# Side-chain swaps in a minibinder against a Paenibacillus GIY-YIG nuclease

This site asks one binder to satisfy several kinds of chemistry at once. Exposed hydrophobic side chains, which favor burial, share the surface with arginines and lysines, which need water or polar partners, and with loops that offer backbone groups for hydrogen bonding. The target is a GIY-YIG nuclease family protein from Paenibacillus, and the binder is a 64-residue miniprotein with two helices.

Target sequence: MDKERKKALAAEYVLSERPAGVFRLVHVESGKSFVGTAPDVNAMKNRLLFQLKMGSNWIKPLQNDWNEYGEDAFRYEVLELFTPPEDGMYNLKKELERMEFEWLERLQPYGDKGYNKPPHDS

Starting binder: RKLNIEELEEAVEQAGEFFQESKRNFIESRRKGDYQYAEVFEDQMIDDFENLLMFMNKLYEALQ

The predicted pose of the binder on its target:
Amino acid sequence: MDKERKKALAAEYVLSERPAGVFRLVHVESGKSFVGTAPDVNAMKNRLLFQLKMGSNWIKPLQNDWNEYGEDAFRYEVLELFTPPEDGMYNLKKELERMEFEWLERLQPYGDKGYNKPPHDS
Amino acid sequence: RKLNIEELEEAVEQAGEFFQESKRNFIESRRKGDYQYAEVFEDQMIDDFENLLMFMNKLYEALQ
């Protein structure tokens, strides 16, 4: 799929009423990020930014960096959107968990690289 | 940081709008029989309600 077709599909999906998917919030200068999922990534952006502005975000290291560096130091990005299969046979919560796991493996947003809690050793 | 009364009033209003949005999404998903989305929007609705309650309590305390 060429680049322009990918952009058109992404724009159409983002304009849908409920684009579920994976997002990140990045402290641009350090590259530290927080990765999460939402049933609506556009709505989640609004909630996350609101919480940080009001000082009420539950992730203390993220809240601390937000307070120190300010809103302009951060960028919210949609990493991947969930595409429902045509047959309707899926479990959205499990699909979002799978997508999140794959992005966590790729980005490793822990410690000096981010704000996510490291996984437990198995 | 400590929010003044005007900021708390704005926070209550915005948190209330978030709660109504997720509640509508939850109800709509159930009505359509889209129970997969209903589950995730129910979780969002509960979180939004908890945030609304938190700001309402802060506003109540600030008005005492």

All structures and binding effects described here are computed, and none is measured.

In the starting model, binder Ala11, Gln14, Phe18 and Phe55 gather around target Phe50, while binder Glu21 and Asp48 form salt bridges with target Arg47. Binder Val40 lies against target Pro39, Leu92 and Lys93, and binder Asp43 pairs with that lysine.

Each trial applies a few swaps to the incumbent, the best design so far. Residues belong to the binder unless labelled as the target's.

## Trial 1: Ala11Met and Ser29Gln

Ala11Met with Ser29Gln is expected to hurt badly. Ala11 rests on target Phe50 and Ser29 hydrogen-bonds to target Arg18, but the variant cannot be placed reliably. Both replacements are longer, so crowding is possible, though neither can be singled out.

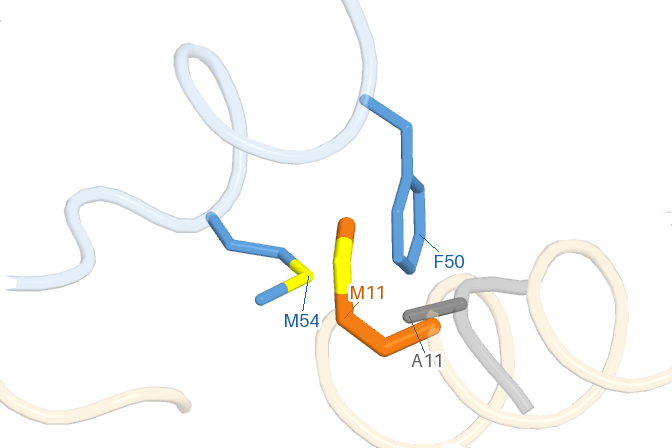
Ala11Met near target Phe50 and Met54, with the old side chain gray, the new one orange and target residues blue. Dashes in these pictures mark polar contacts in a single prediction; the text goes by what most predictions agree on, which may be fewer bonds.

## Trial 2: Arg1Lys, Ala15Ser and Ser22Thr

Together, Arg1Lys, Ala15Ser and Ser22Thr are expected to hurt. Lys1 keeps the hydrogen bond to the target Lys53 backbone, and positions 15 and 22 still only graze the target. However, Ala11 loses target Phe50 and Gln44 loses target Arg47, suggesting that even conservative swaps can disturb packing elsewhere.

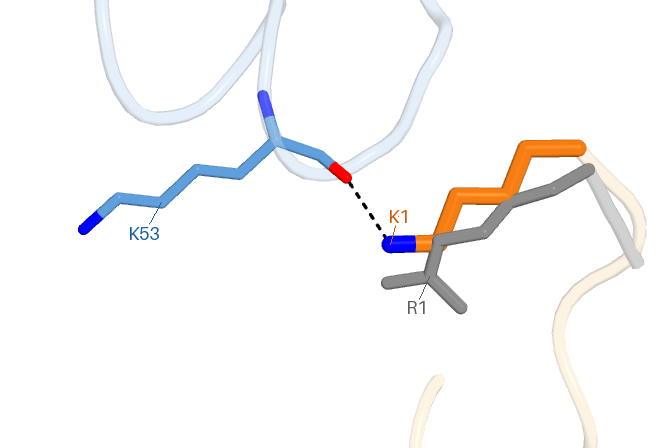
Arg1Lys beside target Lys53.

## Trial 3: Glu6Lys and Gln36Asn

Glu6Lys and Gln36Asn are expected to help, and both carry forward. Position 6 has no lasting target contact in either form. Asn36 retains the backbone hydrogen bonds to target Tyr90 and Leu92, while its packing moves from target Tyr90 and Asn91 to Tyr90 and Leu92. The shorter amide may fit more snugly, although the charge reversal could also contribute.

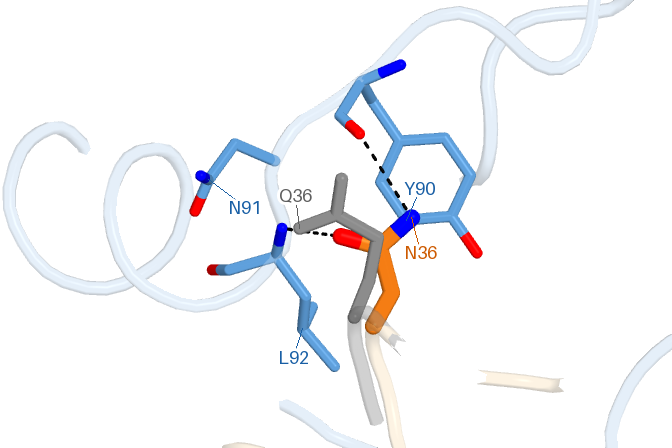
Gln36Asn with target Tyr90, Asn91 and Leu92.

## Trial 4: Asp43Met and Gln44Asp

Combining Asp43Met and Gln44Asp is expected to hurt severely. Neutral Met43 gives up the salt bridge to target Lys93, and position 44 moves from target Arg47 to Pro39. The binder shifts: Ala15 reaches target Phe50, but Glu21 loses target Arg47 and Glu39 loses target Lys93. Breaking two salt bridges is a plausible cause.

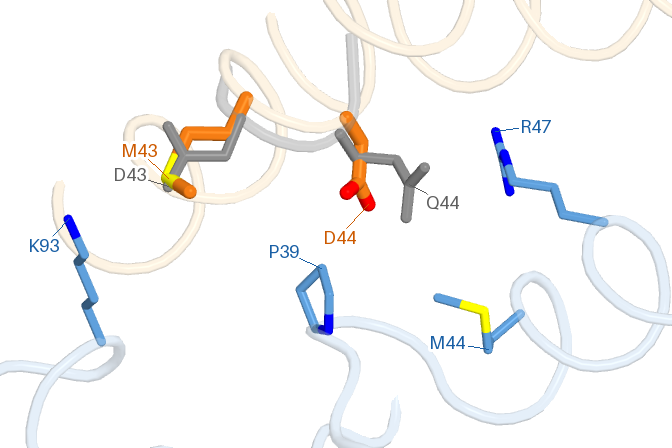
Gln44Asp and Asp43Met near target Pro39, Arg47 and Lys93.

## Trial 5: Gln14Ala, Phe18Trp and Tyr37Phe

Gln14Ala, Phe18Trp and Tyr37Phe are expected to hurt considerably. Ala14 still touches target Phe50. Trp18 keeps target Arg47 and Phe50 but trades Asn46 for Gln51, and Phe37 adds target Ala20 to its contact with Leu92. The larger indole may drive the accompanying shift in pose, but the contacts do not account for so large a penalty.

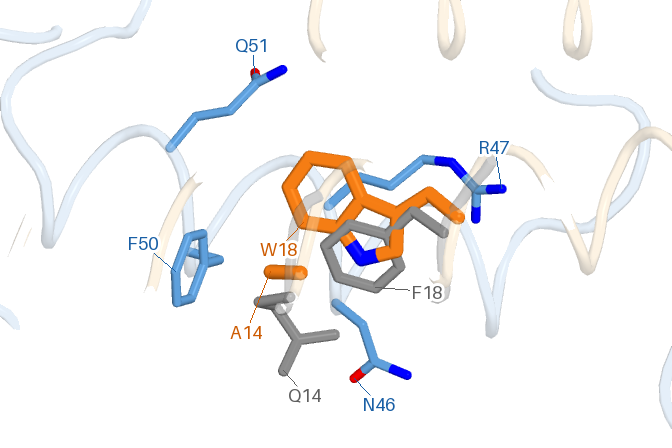
Phe18Trp and Gln14Ala with target Asn46, Arg47, Phe50 and Gln51.

## Trial 6: Ser29Tyr, Tyr37Arg and Met56Ile

The set Ser29Tyr, Tyr37Arg and Met56Ile is expected to help and enters the incumbent. Ser29 has no stable contact at this stage, whereas Tyr29 both hydrogen-bonds to target Arg18 and lies against it. Position 37 leaves target Leu92 to pack on the same arginine and bond to its backbone. Position 56 remains out of contact.

As the pose adjusts, Asn25 and Glu28 also engage target Arg18, the latter through a salt bridge, and Gln44 reaches target Pro39. The benefit probably comes from surrounding the arginine, whose flat, charged head suits both aromatic and acidic neighbors.

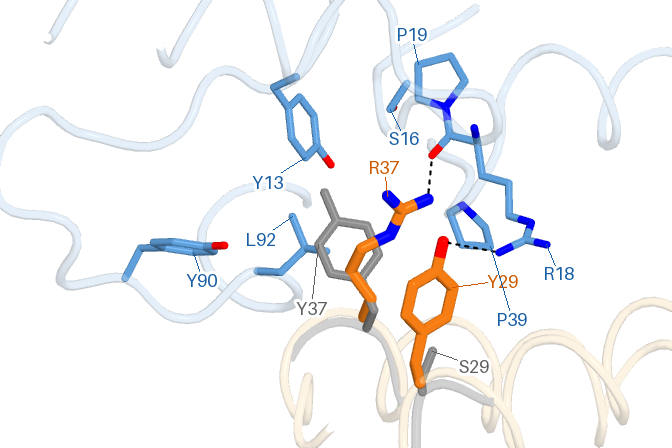
Tyr37Arg and Ser29Tyr near target Tyr13, Arg18 and Leu92.

## Trial 7: Tyr29Thr, Asn36Gln and Arg37Tyr

Tyr29Thr, Asn36Gln and Arg37Tyr are expected to hurt greatly. Thr29 scarcely reaches target Arg18, and Tyr37 abandons it for target Tyr90 and Leu92. Gln36 adds a backbone hydrogen bond to target Asn91, while Gln44 loses target Pro39. The extra bond seems a poor exchange for two partners of the arginine.

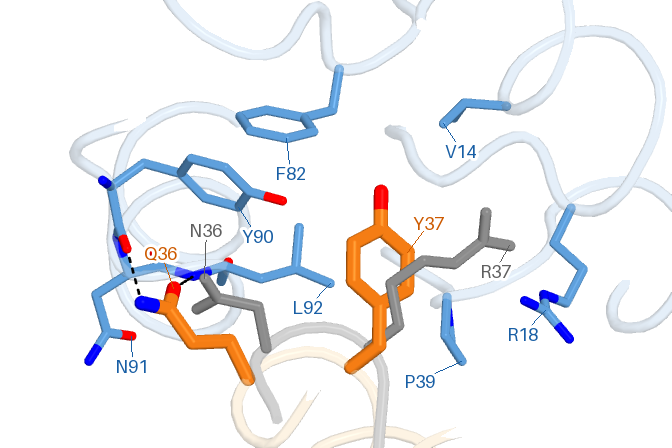
Asn36Gln and Arg37Tyr near target Arg18, Tyr90, Asn91 and Leu92.

## Trial 8: Arg1Asp, Ala15Asp and Asp48Arg

With Arg1Asp, Ala15Asp and Asp48Arg, the change is expected to hurt heavily, and no dependable pose emerges. Arg48 would put a positive charge where aspartate pairs with target Arg47. Asp15 would bring a carboxylate near hydrophobic target Phe50, and Asp1 replaces a residue bonded to the target Lys53 backbone. Any of these could be responsible.

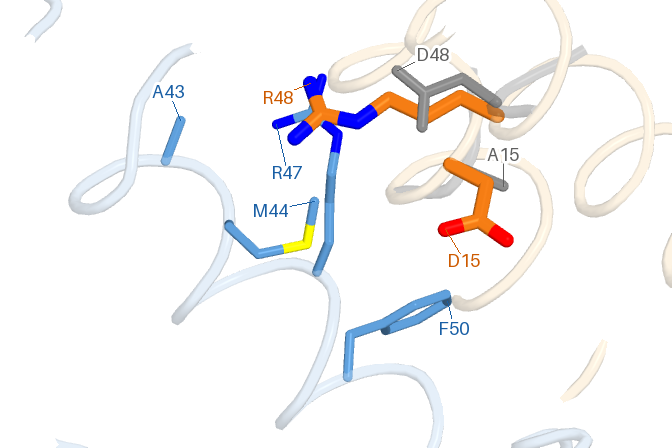
Asp48Arg and Ala15Asp near target Arg47 and Phe50, with the variant overlaid on the earlier design's pose.

## Trial 9: Phe41Leu and Phe55Ile

Phe41Leu plus Phe55Ile is expected to hurt. Leu41 keeps target Pro39 but loses Arg18 and Asp40, while Ile55 keeps target Phe50 and Ser56 but loses Met54. Ala15, Arg37 and Asn51 gain contacts, and Asn25 and Gln44 lose packing on the target's arginines. The smaller side chains may cover the surface less well than the rings.

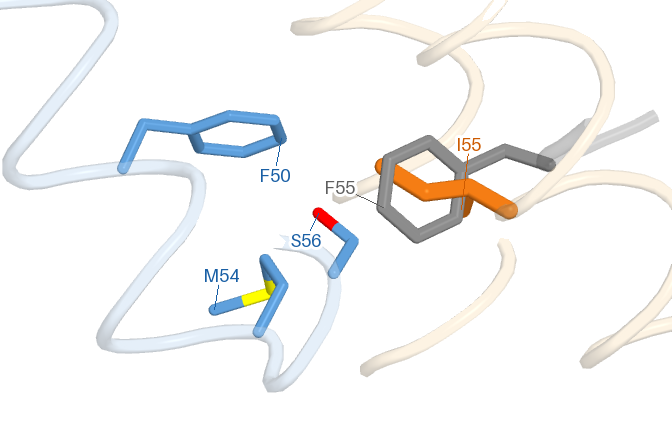
Phe55Ile with target Phe50, Met54 and Ser56.

## Trial 10: Phe18Ser, Tyr29Met and Gln44Phe

Phe18Ser, Tyr29Met and Gln44Phe are expected to hurt sharply, leaving the binder's placement unresolved. The swaps remove a ring from target Asn46, Arg47 and Phe50, take a hydrogen-bonding partner from target Arg18, and add bulk by target Pro39 and Arg47. Their separate effects are unknown.

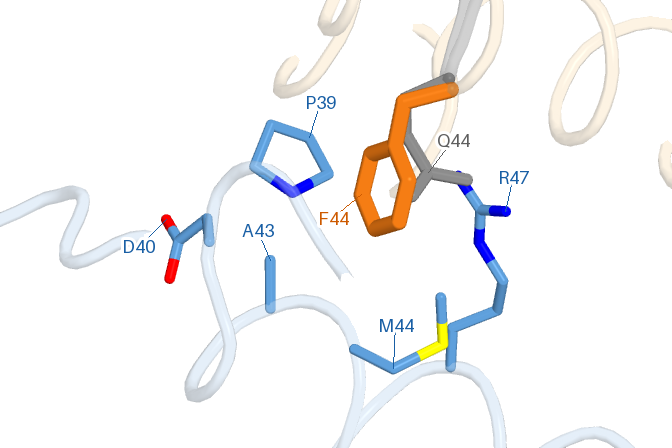
Gln44Phe near target Pro39, Met44 and Arg47.

## Trial 11: Glu28Gly, Phe41Ser and Leu52His

Glu28Gly with Phe41Ser and Leu52His is expected to hurt a great deal, and the complex cannot be modelled with confidence. Glycine cannot form the salt bridge to target Arg18 and tends to loosen helices. Serine offers little to replace the ring against target Arg18, Pro39 and Asp40. Leu52 has no regular target contact, so histidine there might act through the binder's fold.

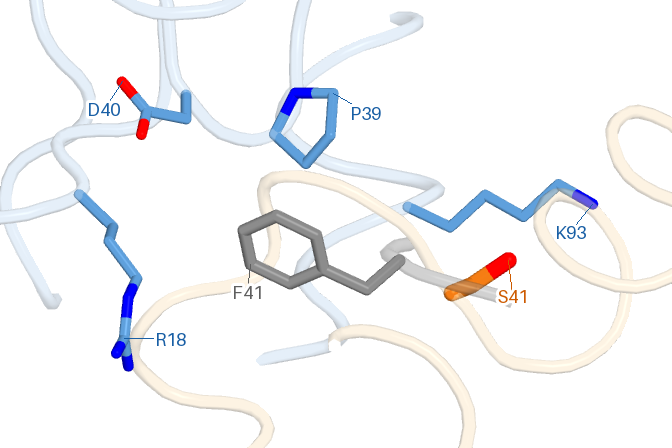
Phe41Ser near target Arg18, Pro39 and Asp40, with the variant superposed on the earlier design's pose.

## Trial 12: Leu3Tyr, Glu9Lys and Phe41His

Leu3Tyr, Glu9Lys and Phe41His are expected to help, and all three are kept. Tyr3 preserves the packing on target Met54 and adds a hydrogen bond to its backbone, a possible source of the gain. Position 9 stays clear of the target, and Phe55 loses target Ser56. His41 touches only target Pro39, as Leu41 does in trial 9, so that narrowing alone cannot explain either outcome.

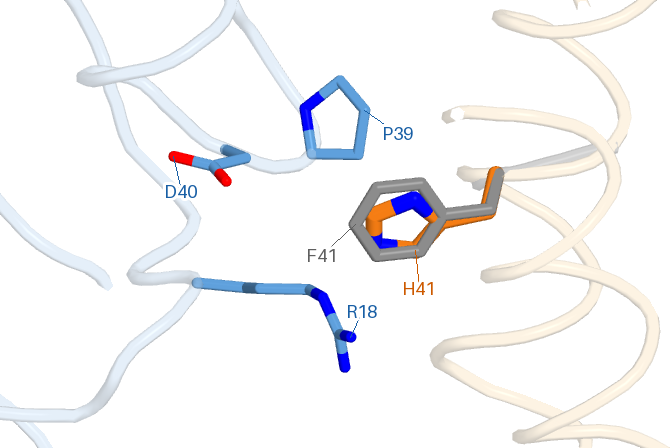
Phe41His with target Arg18, Pro39 and Asp40.

## Trial 13: Tyr3Ile and Asp48Tyr

Pairing Tyr3Ile with Asp48Tyr is expected to hurt profoundly. No credible pose is found. The swaps replace the tyrosine bonded to target Met54 and the carboxylate paired with target Arg47. As in trial 8, losing Asp48 coincides with losing the pose, which suggests, without isolating it, a need for acid here.

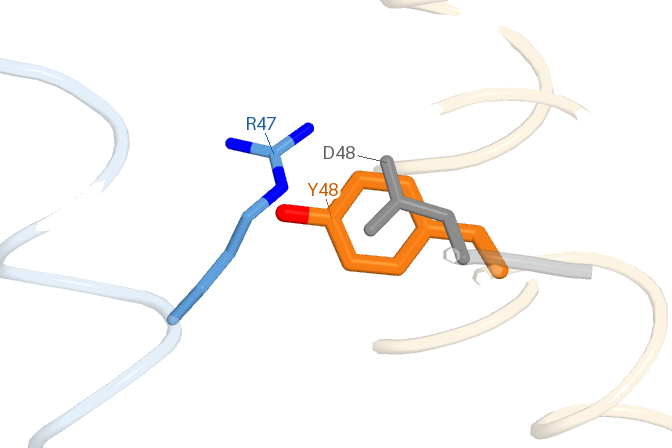
Asp48Tyr beside target Arg47, with the variant laid over the earlier design's pose.

## Trial 14: Arg1Phe, Arg37Gln and Glu39Trp

Arg1Phe, Arg37Gln and Glu39Trp are expected to hurt. In the incumbent, Arg1 packs on target Met54 and bonds to its backbone; Phe1 keeps only the packing. Gln37 loses hydrogen bonds to target Tyr13 and the Arg18 backbone, and Trp39 leaves target Lys93 to brush Asn91. Lost polar contacts are the likely cost.

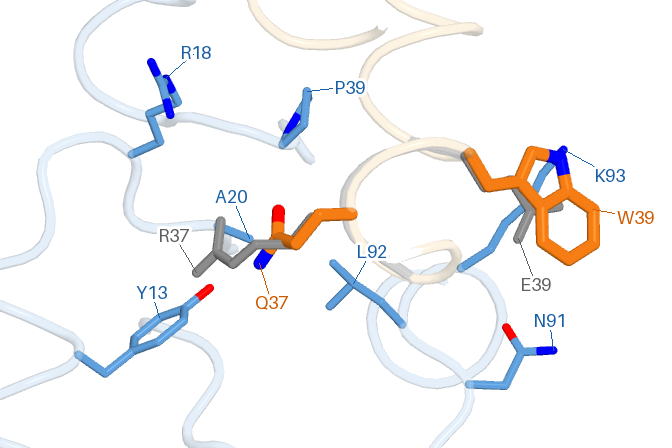
Arg37Gln and Glu39Trp near target Tyr13, Arg18, Asn91 and Lys93.

## Trial 15: Asn25Asp and Tyr29Ser

Making Asn25Asp and Tyr29Ser is expected to hurt. Asp25 turns a hydrogen bond and packing with target Arg18 into a salt bridge, but Glu28 loses its own bridge and Ser29 falls out of contact. Arg37 gains a backbone bond to target Pro39 as Gln44 leaves it. Relocating the salt bridge apparently does not make up for the missing ring.

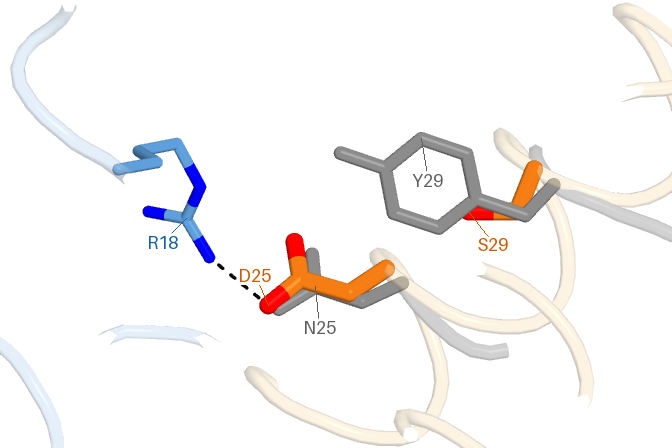
Asn25Asp and Tyr29Ser beside target Arg18.

## Trial 16: Gln14Ser, Val40Leu and His41Thr

Jointly, Gln14Ser, Val40Leu and His41Thr are expected to hurt substantially. Ser14 and Leu40 keep their predecessors' partners. Thr41 and Gln44 lose target Pro39, although Arg37 bonds to its backbone, and both Glu39 and Asp43 lose target Lys93. The longer leucine may displace that lysine, or the smaller threonine may leave a gap.

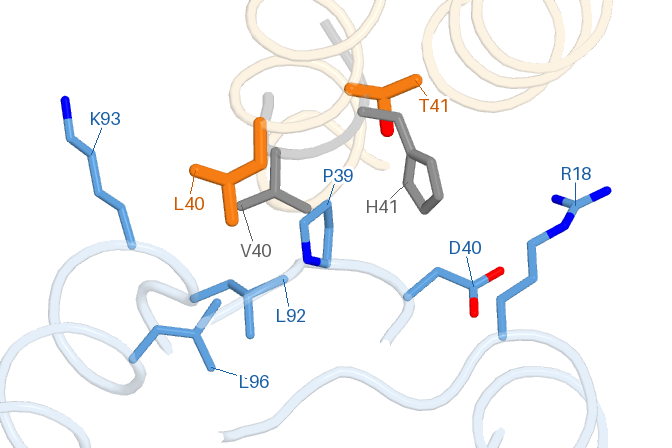
Val40Leu and His41Thr near target Pro39, Leu92 and Lys93.

## Trial 17: Glu7Val, Ala11Tyr and Gln44Leu

The swaps Glu7Val, Ala11Tyr and Gln44Leu are expected to hurt. Val7 loses a marginal contact with target Met54, and Tyr11 packs on that methionine instead of target Phe50. Leu44 preserves contact with target Pro39 and Arg47. As in trial 1, a large residue may not fit the space Ala11 occupies.

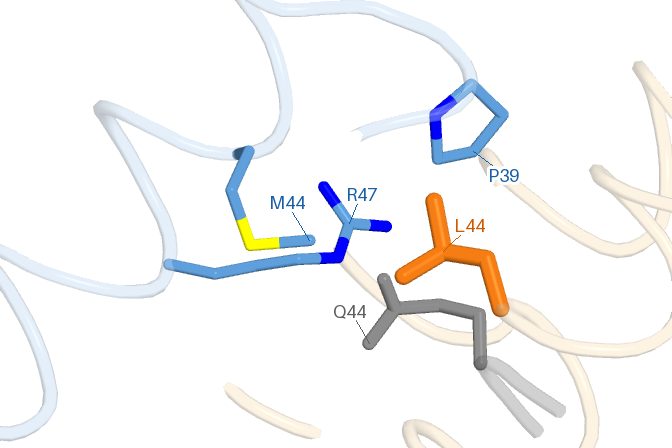
Gln44Leu with target Pro39, Met44 and Arg47.

## Trial 18: Arg1Ile, Asn25Phe and Arg37Met

Taken together, Arg1Ile, Asn25Phe and Arg37Met are expected to hurt. Ile1 releases target Met54, Phe25 touches target Arg18 without a hydrogen bond, and Met37 trades its hydrogen bonds for packing on target Leu92. Glu28's salt bridge and Tyr29's packing on target Arg18 also disappear. Asn36 switches a bond from target Tyr90 to Asn91, and new contacts with target Lys93 and Ser56 apparently fail to compensate.

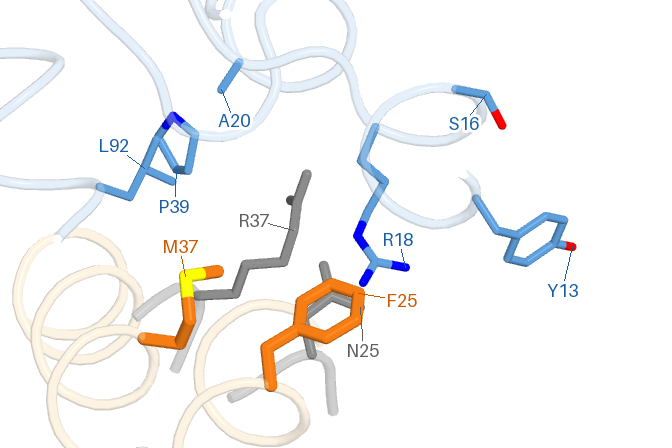
Arg37Met and Asn25Phe near target Tyr13, Arg18 and Leu92.

## What the target favors

The best design is the incumbent from trial 12, carrying Leu3Tyr, Glu6Lys, Glu9Lys, Ser29Tyr, Gln36Asn, Tyr37Arg, Phe41His and Met56Ile. It has a confidently modelled interface and is predicted to bind far better than the start.

Final binder: RKYNIKELKEAVEQAGEFFQESKRNFIEYRRKGDYNRAEVHEDQMIDDFENLLMFINKLYEALQ

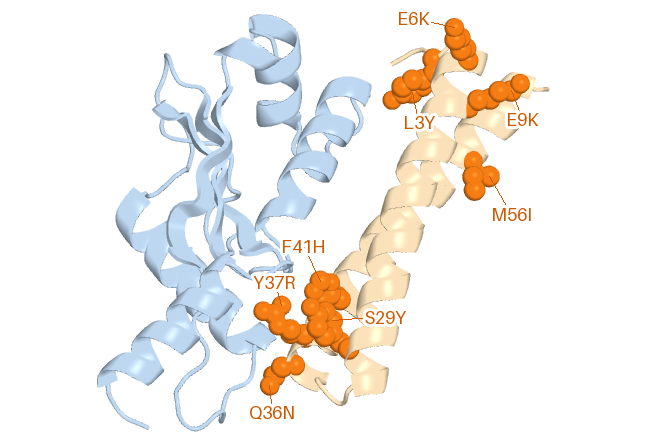
The final complex, with the target pale blue, the binder pale orange and side chains that differ from the start as orange spheres.

Because every trial combines swaps, preferences at single positions remain inferences. Around target Arg18, the predictions favor an amide at binder position 25, an acid at 28, tyrosine at 29 and arginine at 37, which also reaches target Tyr13. They favor acids at 21 and 48 for target Arg47, and at 43 for target Lys93.

Target Phe50 is best served in these models by small Ala11, Gln14 and the rings of Phe18 and Phe55, while Arg1 and Tyr3 combine packing with backbone hydrogen bonds at target Met54. Asn36 bonds to the backbone of target Tyr90 and Leu92, and compact Val40, His41 and Gln44 cover target Pro39.

The predictions argue against removing the paired acids, enlarging positions 11, 18 or 40, shrinking 29 or 41 to serine or threonine, and exchanging the hydrogen-bonding side chains at 1, 25 and 37 for hydrophobic ones.